The target was the ribonuclease P protein component of Francisella tularensis: NILDKSEIQQAFDSVENKLRTLHFTFLLAKRNIKDPGLCVILTKKYIKKATKRNLCRRIIKESFLLHKDLLDHKSLIVLSKKT

The starting binder was a nanobody, numbered sequentially along its chain: QVQLVESGGGLVQAGGSLRLSCAASRRDIDGYTMAWFRQAPGKEREFVAKIIIIFDIPTYGDSVKGRFTISRDNAEYLVYLQMDSLKPEDTAVYYCAASTDYTYLRKAEAYEYWGQGTQVTVSS

Modelled complex:
Amino acid sequence: NILDKSEIQQAFDSVENKLRTLHFTFLLAKRNIKDPGLCVILTKKYIKKATKRNLCRRIIKESFLLHKDLLDHKSLIVLSKKT
Amino acid sequence: QVQLVESGGGLVQAGGSLRLSCAASRRDIDGYTMAWFRQAPGKEREFVAKIIIIFDIPTYGDSVKGRFTISRDNAEYLVYLQMDSLKPEDTAVYYCAASTDYTYLRKAEAYEYWGQGTQVTVSS
């Protein structure tokens, strides 16, 4: 499930865990329903090429769908980061 | 490593509006979450609003939702708190704060940098 605007705001209020990698920050937030949520926010400031941003969004979404069973009651937030 | 300066406080009648500003000493604040807290006499600091700067994601405390709006300046170093429909209960010193952490951001303890505060007084 792709989060809508209000769900994104609520998710940032309930972040419980984070993992920083070289290119992304991954946040796990509490979600009141079992079906997991996804939010991918990639800024042009950190990832300049639109084609690269679109590729990253696609890969992240595909991986999320493949592993949804690991994310019951969670929203996954993926953010580009300054390298 | 960022210094914060609030401005725009003052006296206003109930039902009125006021706009607070928070100026950061750095022009690039994209890595920060910026927040407003307020403190009435004898009370602990209360979360008012926060904005995750680079992503422009605002969040509000329940007592101000629908009445207050947090936003950023296009110049990237100013954050505003627009306060509408003010009530006497909004009377407090308002503090600007900043953090580089994404966890527990409704808690004052999550914020590393603080301004000196600006007084807002709402009369009946």
């Amino acid at each position: 499930n792709i989060l809508d605007k209000s769900e994104i705001q609520q998710a940032f209020d309930s972040v419980e865990n984070k993992l920083r990698t070289l290119h992304f920050t991954f946040l796990l937030a509490k979600r009141n329903i079992k079906d997991p949520g996804l939010c991918v926010i990639l800024t042009k400031k950190y990832i300049k090429k639109a084609t690269k941003r679109n590729l990253c969004r696609r890969i992240i979404k595909e991986s999320f769908l493949l592993h949804k069973d690991l994310l019951d009651h969670k929203s996954l937030i993926v953010l580009s980061k300054k390298t | 490593q960022v210094q914060l300066v609030e401005s725009g406080g003052g006296l206003v009648q109930a039902g009125g509006s006021l706009r607070l500003s928070c100026a950061a000493s750095r022009r690039d604040i994209d890595g920060y979450t910026m927040a407003w807290f307020r403190q009435a006499p004898g009370k602990e600091r209360e979360f008012v609003a926060k904005i995750i700067i680079i992503f422009d994601i605002p969040t509000y405390g329940d007592s101000v939702k629908g009445r207050f709006t947090i936003s950023r300046d296009n110049a990237e170093y100013l954050v505003y708190l627009q306060m509408d429909s003010l009530k006497p209960e909004d009377t407090a010193v308002y503090y600007c704060a900043a953090s580089t952490d994404y966890t527990y951001l409704r808690k004052a303890e999550a914020y590393e940098y603080w301004g000196q505060g600006t007084q807002v007084t709402v009369s009946s």

All structures and effects on binding were predicted by computer, not measured.

The first trial combined I52V and F55N in CDR2 with T100N in CDR3. Ile52 had packed against target Phe12, Phe55 against target Ile41, Thr43 and Leu79, and Thr100 had made a backbone hydrogen bond with target Arg20. Prediction placed the variant above the starting design, making it the running best. Val52 and Asn100 kept their predecessors' contacts. Asn55 retained only Ile41, while neighbouring Ile54 gained Ile41 and Leu79, suggesting that removing the ring let it settle onto this hydrophobic patch.

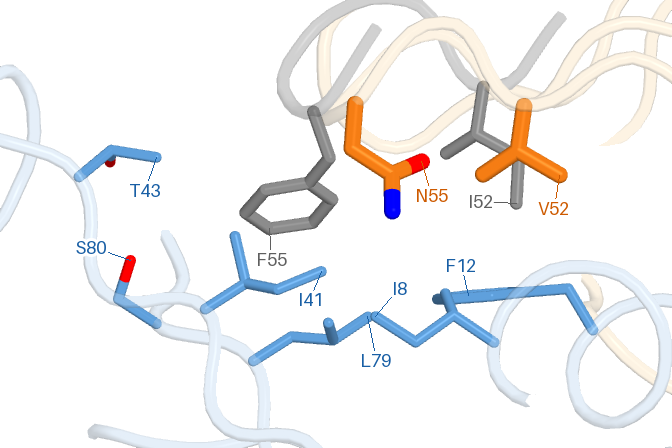
F55N and I52V near target Phe12, Ile41, Thr43 and Leu79, with old side chains gray, new ones orange and target residues blue. Only one of the repeated predictions is pictured each time, with dashes for its possible hydrogen bonds; some don't hold up in repeat predictions, and the text doesn't count them.

Next came V52S, I54V, I57V and N100T. Val52 had touched target Phe12, Ile54 the Ile41 patch, Ile57 target Ile8 and Gln9, and Asn100 target Arg20. With these mutations, predicted binding weakened sharply. No reliable pose emerged, perhaps because three hydrophobic side chains shrank at once.

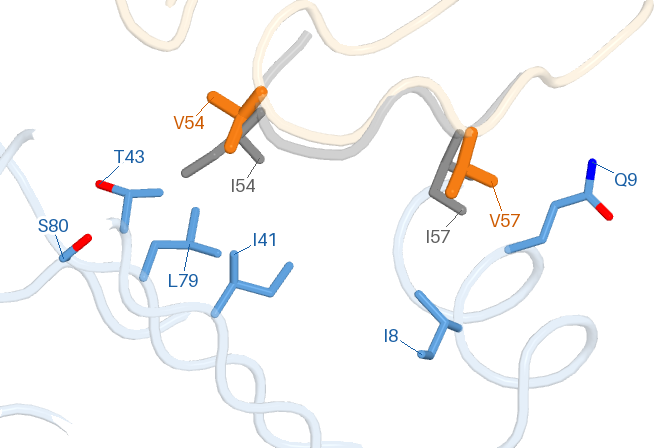
I54V and I57V, overlaid on the earlier pose, near target Ile8, Gln9, Ile41 and Leu79.

T59R, Y102M and T103V replaced Thr59, which rested on target Asp13, Tyr102, on target Phe12, Leu27 and Leu79, and Thr103, on target Val15 to Asn17. Their effect was to lower predicted affinity greatly. The binder could not be placed with confidence; flexible methionine may have been a poor substitute for a broad ring.

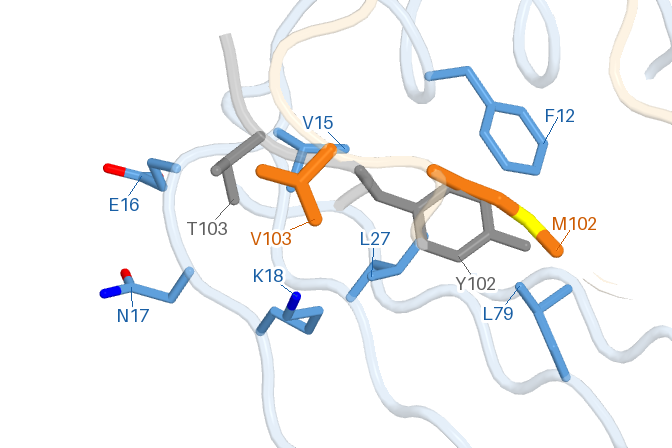
Y102M and T103V near target Phe12, Val15, Leu27 and Leu79.

The fourth trial paired G31D in CDR1 with I57L. Gly31 had lacked a steady contact, and Ile57 had touched target Ile8 and Gln9. For this variant, modelled binding improved, and both mutations were carried forward. Asp31 formed a salt bridge with target Arg20, Leu57 packed on target Gln9 and Phe12, and binder Asp30 gained a hydrogen bond to target Tyr46. Either charge pairing or better packing could have been responsible.

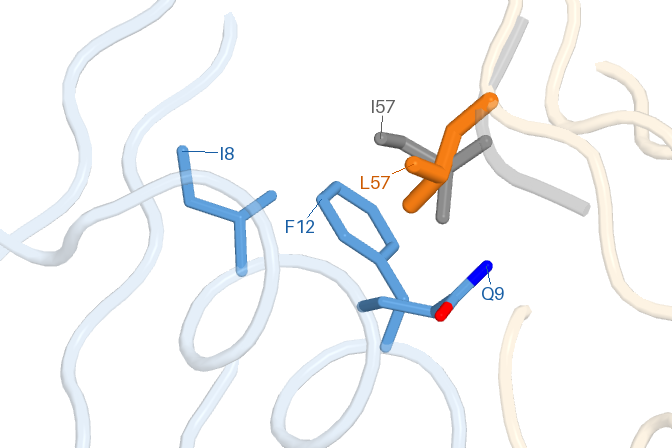
I57L beside target Ile8, Gln9 and Phe12.

D30M was then tried with Y102M. Asp30 had made a salt bridge with target Lys45 and a hydrogen bond with Tyr46, while Tyr102 lay on target Phe12, Leu27 and Leu79. These mutations severely undermined the predicted interaction. No dependable pose remained, plausibly because a charge pair and an aromatic contact disappeared together.

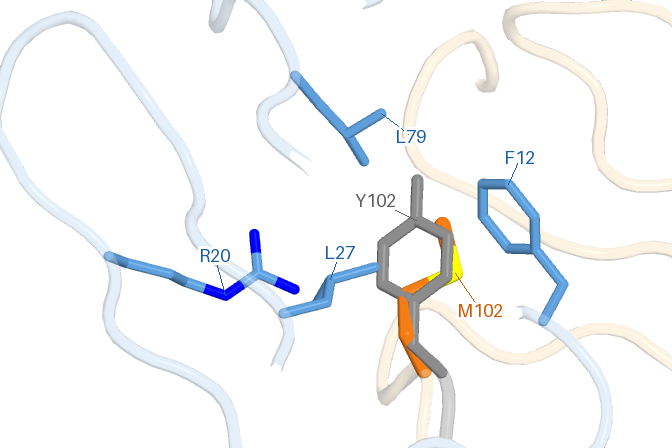
Y102M near target Phe12, Arg20, Leu27 and Leu79.

The sixth trial made D28E, T59A, N100F and D101S. Asp28 and Asp101 had formed salt bridges with target Lys45 and Lys18, respectively; Thr59 had grazed target Gln9 and Asp13, and Asn100 had bonded to target Arg20. The computed verdict was strongly destabilizing for binding. Phe100 added a backbone hydrogen bond with Lys18, but Glu28 and Ser101 made only glancing contacts. Glutamate kept the charge, so its extra length may have misplaced the carboxylate.

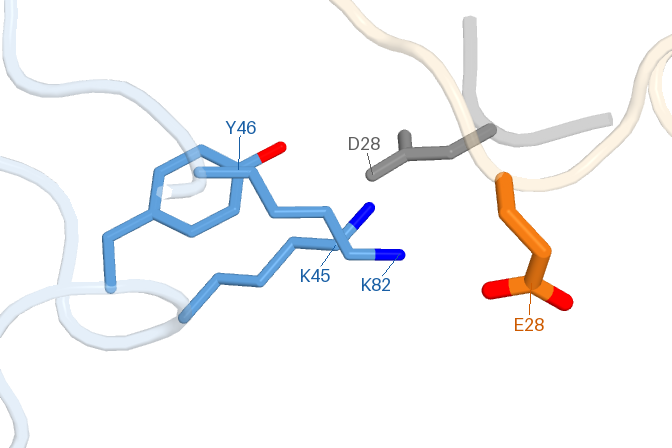
D28E near target Lys45, Tyr46 and Lys82.

D31N, L57V, Y102T and Y104F followed. Asp31 had paired with target Arg20, Leu57 and Tyr102 had both packed on target Phe12, and Tyr104 had brushed target Val15. Prediction placed this variant far below the running best. Its pose was uncertain, consistent with losing a charge and trimming two side chains around Phe12.

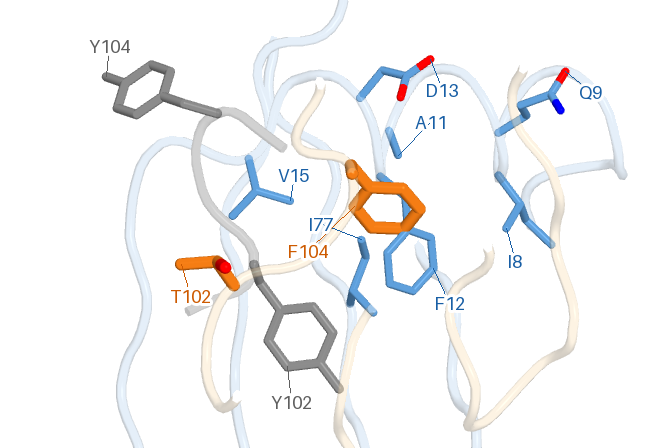
Y102T and Y104F, overlaid on the earlier pose, near target Phe12, Asp13 and Val15.

In CDR2, N55L and P58D changed Asn55, which touched target Ile41, and Pro58, whose backbone bonded to target Gln9. With this pair, predicted binding weakened greatly. Asp58 kept the bond and Leu55 added target Phe12, but binder Ile54 lost target Leu79, and the Asp31 salt bridge and Asp30 hydrogen bond broke. Leucine, or the loss of rigid proline, may have shifted the fit.

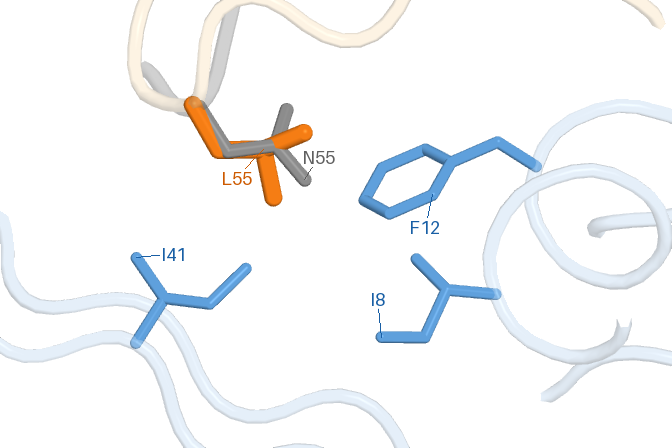
N55L near target Ile8, Phe12 and Ile41.

In CDR3, D101N and T103I altered Asp101, the salt-bridge partner of target Lys18, and Thr103, which lay on target Val15 and Glu16. Together they raised predicted affinity and joined the running best. Asn101 hydrogen-bonded to Lys18, and Ile103 also reached target Asn17. Isoleucine probably covered more surface, and a charge at position 101 appeared dispensable.

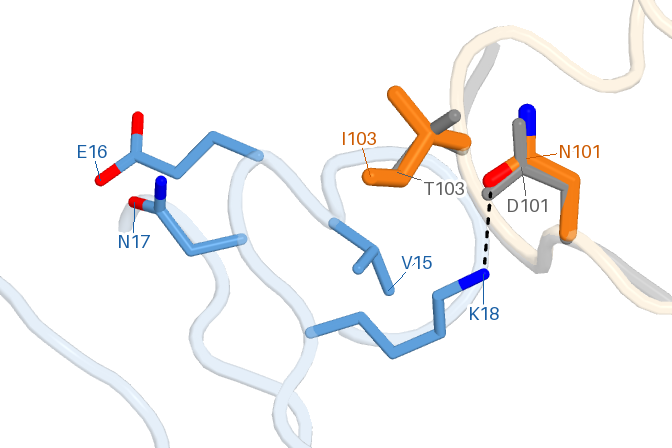
T103I and D101N beside target Val15, Glu16, Asn17 and Lys18.

The tenth trial introduced D30E, L57T and Y102E. Asp30 had engaged target Lys45 and Tyr46, Leu57 target Ile8, Gln9 and Phe12, and Tyr102 target Phe12, Leu27 and Leu79. For this variant, modelled binding deteriorated badly. No convincing pose was found; burying glutamate against hydrophobic residues would likely have been costly.

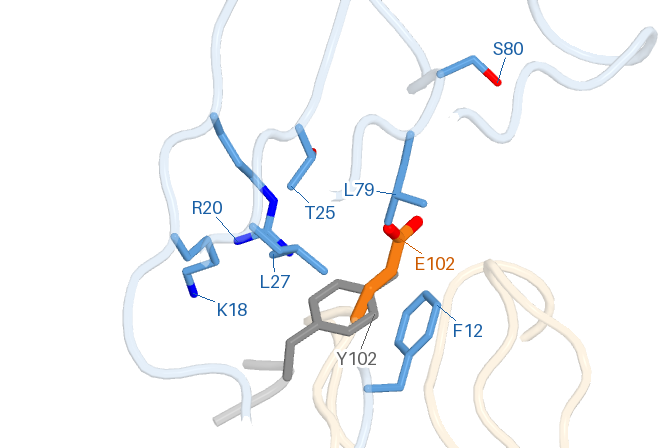
Y102E, overlaid on the earlier pose, near target Phe12, Leu27 and Leu79.

I54T, L57K, T59K and R106N came next. Ile54 had covered the target's Ile41 patch and Leu57 its Ile8, Gln9 and Phe12; Thr59 had grazed target Asp13, with which Arg106 formed a salt bridge. The predicted interaction was heavily undermined. The binder had no reliable placement, perhaps because polar groups replaced hydrophobic ones and new lysines faced an already basic target.

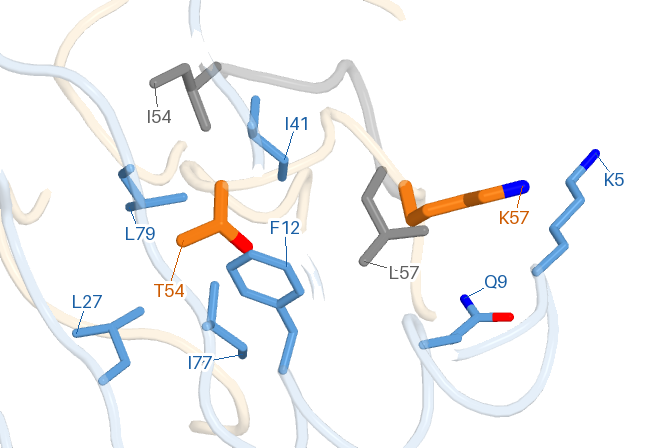
I54T and L57K, overlaid on the earlier pose, near target Lys5, Phe12, Ile41 and Leu79.

T33V in CDR1 and I53L in CDR2 changed residues without steady target contacts. The computed verdict was destabilizing for binding. Neither new side chain engaged the target, but contacts shifted elsewhere: binder Ile103 lost target Val15, while binder Tyr104 gained a backbone bond to it. An indirect effect on loop shape was possible.

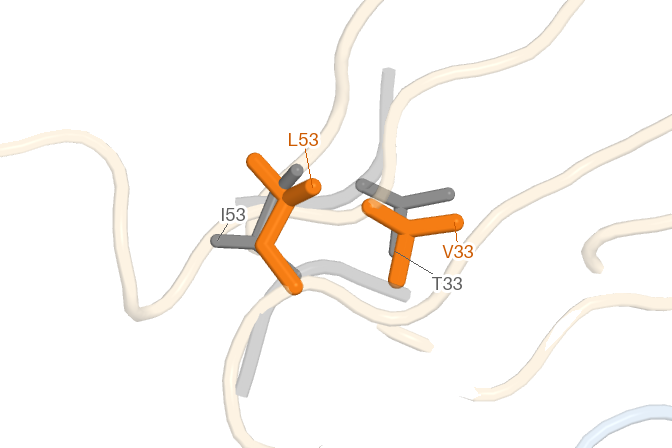
T33V and I53L, with no target residue close enough to draw.

S99T, Y104G and E112D all lay in CDR3, and among the old residues only Tyr104 brushed the target, at Val15. Prediction placed the variant about level with the running best, and it was not retained. Gly104 still grazed Val15, suggesting that the ring had contributed little.

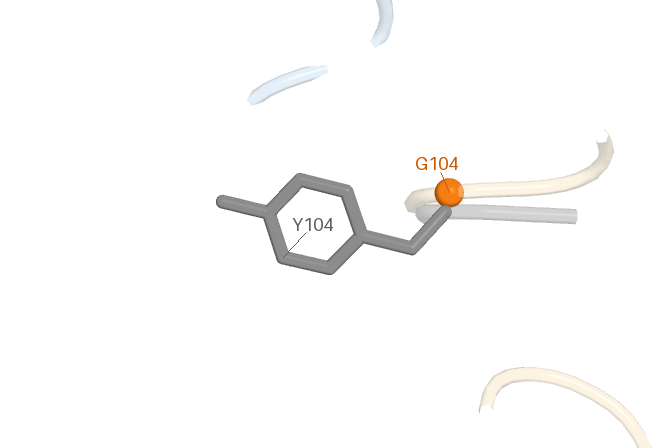
Y104G, with no target residue close enough to draw.

K107R and A108P altered CDR3 residues that had no steady target contact. With these mutations, predicted binding held roughly steady, and the running best stood. The new residues also stayed clear of the target, which probably explained their tolerance.

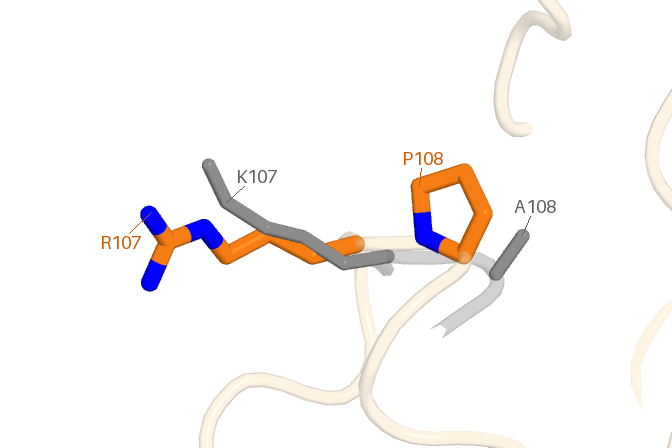
K107R and A108P, with no target residue close enough to draw.

N55L returned alongside L57S. Asn55 had touched target Ile41, and Leu57 target Ile8, Gln9 and Phe12. The pair lowered predicted affinity steeply. Leu55 spread onto Ile8 and Phe12, but Ser57 only skimmed Gln9. As in the earlier Leu55 variant, binder Asp31 lost its salt bridge with target Arg20, hinting that added packing here displaced CDR1.

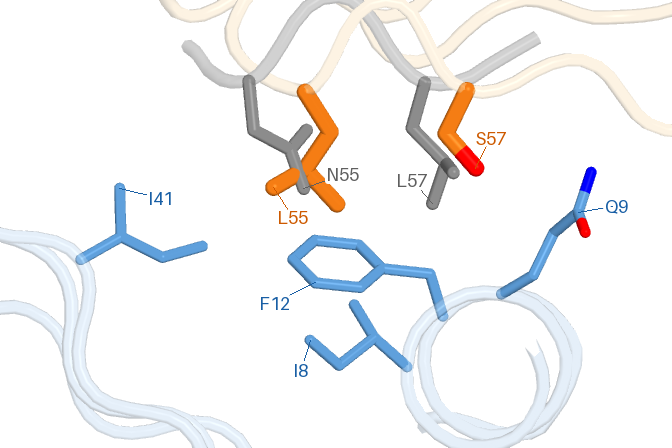
N55L and L57S near target Ile8, Gln9, Phe12 and Ile41.

D30S and I103S replaced Asp30, the partner of target Lys45 and Tyr46, and Ile103, which covered target Val15 to Asn17. For this variant, modelled binding deteriorated sharply. Ser30 hydrogen-bonded to Lys45 and Tyr46, and Ser103 to the Val15 backbone, while binder Asp28 lost its salt bridge with target Lys82. Hydrogen bonds apparently could not replace the charge pairing and packing.

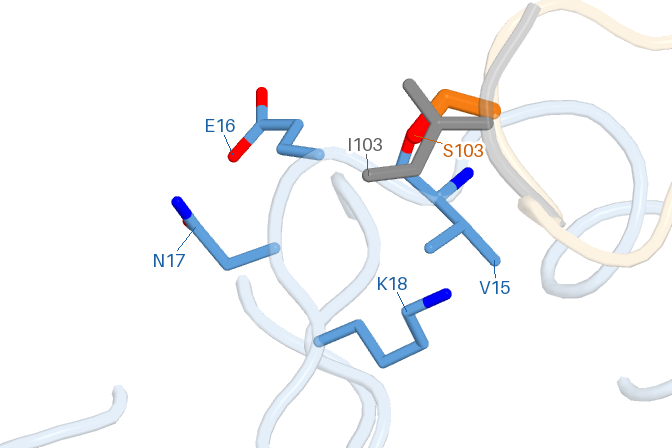
I103S beside target Val15, Glu16, Asn17 and Lys18.

Another CDR3 trial combined S99T, Y104G, A108P and A110G. Tyr104 had grazed target Val15, and the others had lacked steady contacts. These mutations reinforced the predicted interaction and were kept. None made a new contact, although binder Leu57 gained target Lys5, Arg106 packed on target Asp13, and Ile103 lost target Asn17. Only A110G had not appeared in a neutral trial, but it was never tested alone, and the contacts did not clearly explain the gain.

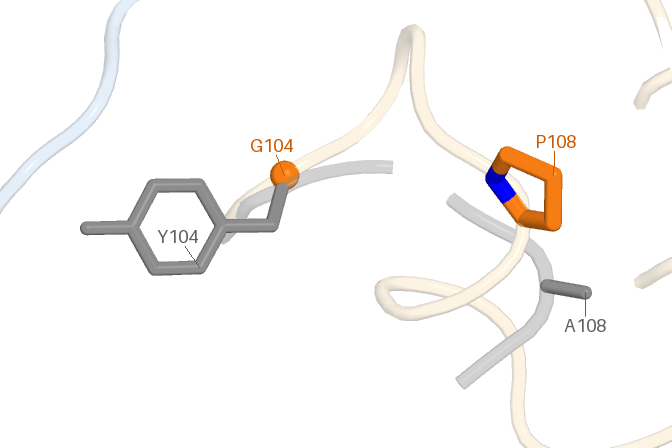
Y104G and A108P, with no target residue close enough to draw.

This variant was the overall best, predicted to bind far better than the starting design: QVQLVESGGGLVQAGGSLRLSCAASRRDIDDYTMAWFRQAPGKEREFVAKIVIINDLPTYGDSVKGRFTISRDNAEYLVYLQMDSLKPEDTAVYYCAATNNYIGLRKPEGYEYWGQGTQVTVSS

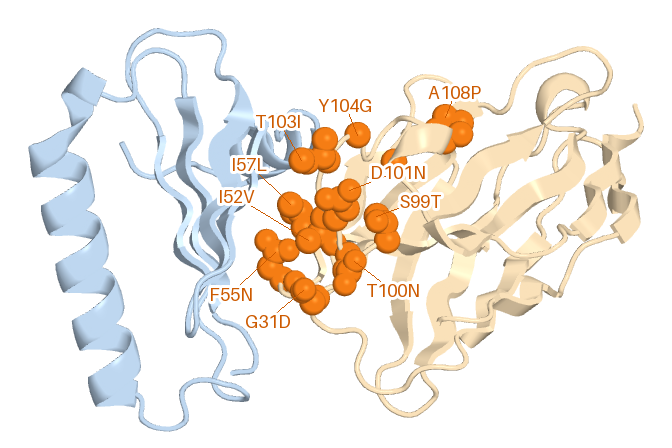
The final complex, with the target pale blue, the binder pale orange and side chains differing from the start as orange spheres.

The predictions favored a hydrophobic core edged by charge pairs, although no mutation was tested alone. In the core, binder Val52, Leu57 and aromatic Tyr102 met target Phe12, Ile54 covered target Ile41, Thr43 and Leu79, and Ile103 lay on target Val15 and Glu16. At the edges, aspartates at binder positions 28, 30 and 31 faced target Lys45, Lys82 and Arg20, while binder Lys50 and Arg106 paired with target Asp13. Asparagine suited binder positions 55, 100 and 101. The patterns to avoid, all seen in variants predicted to bind worse, were replacing Tyr102, putting small or polar residues at 54 or 57, serine at 103, leucine at 55, and lengthening or neutralizing the CDR1 aspartates.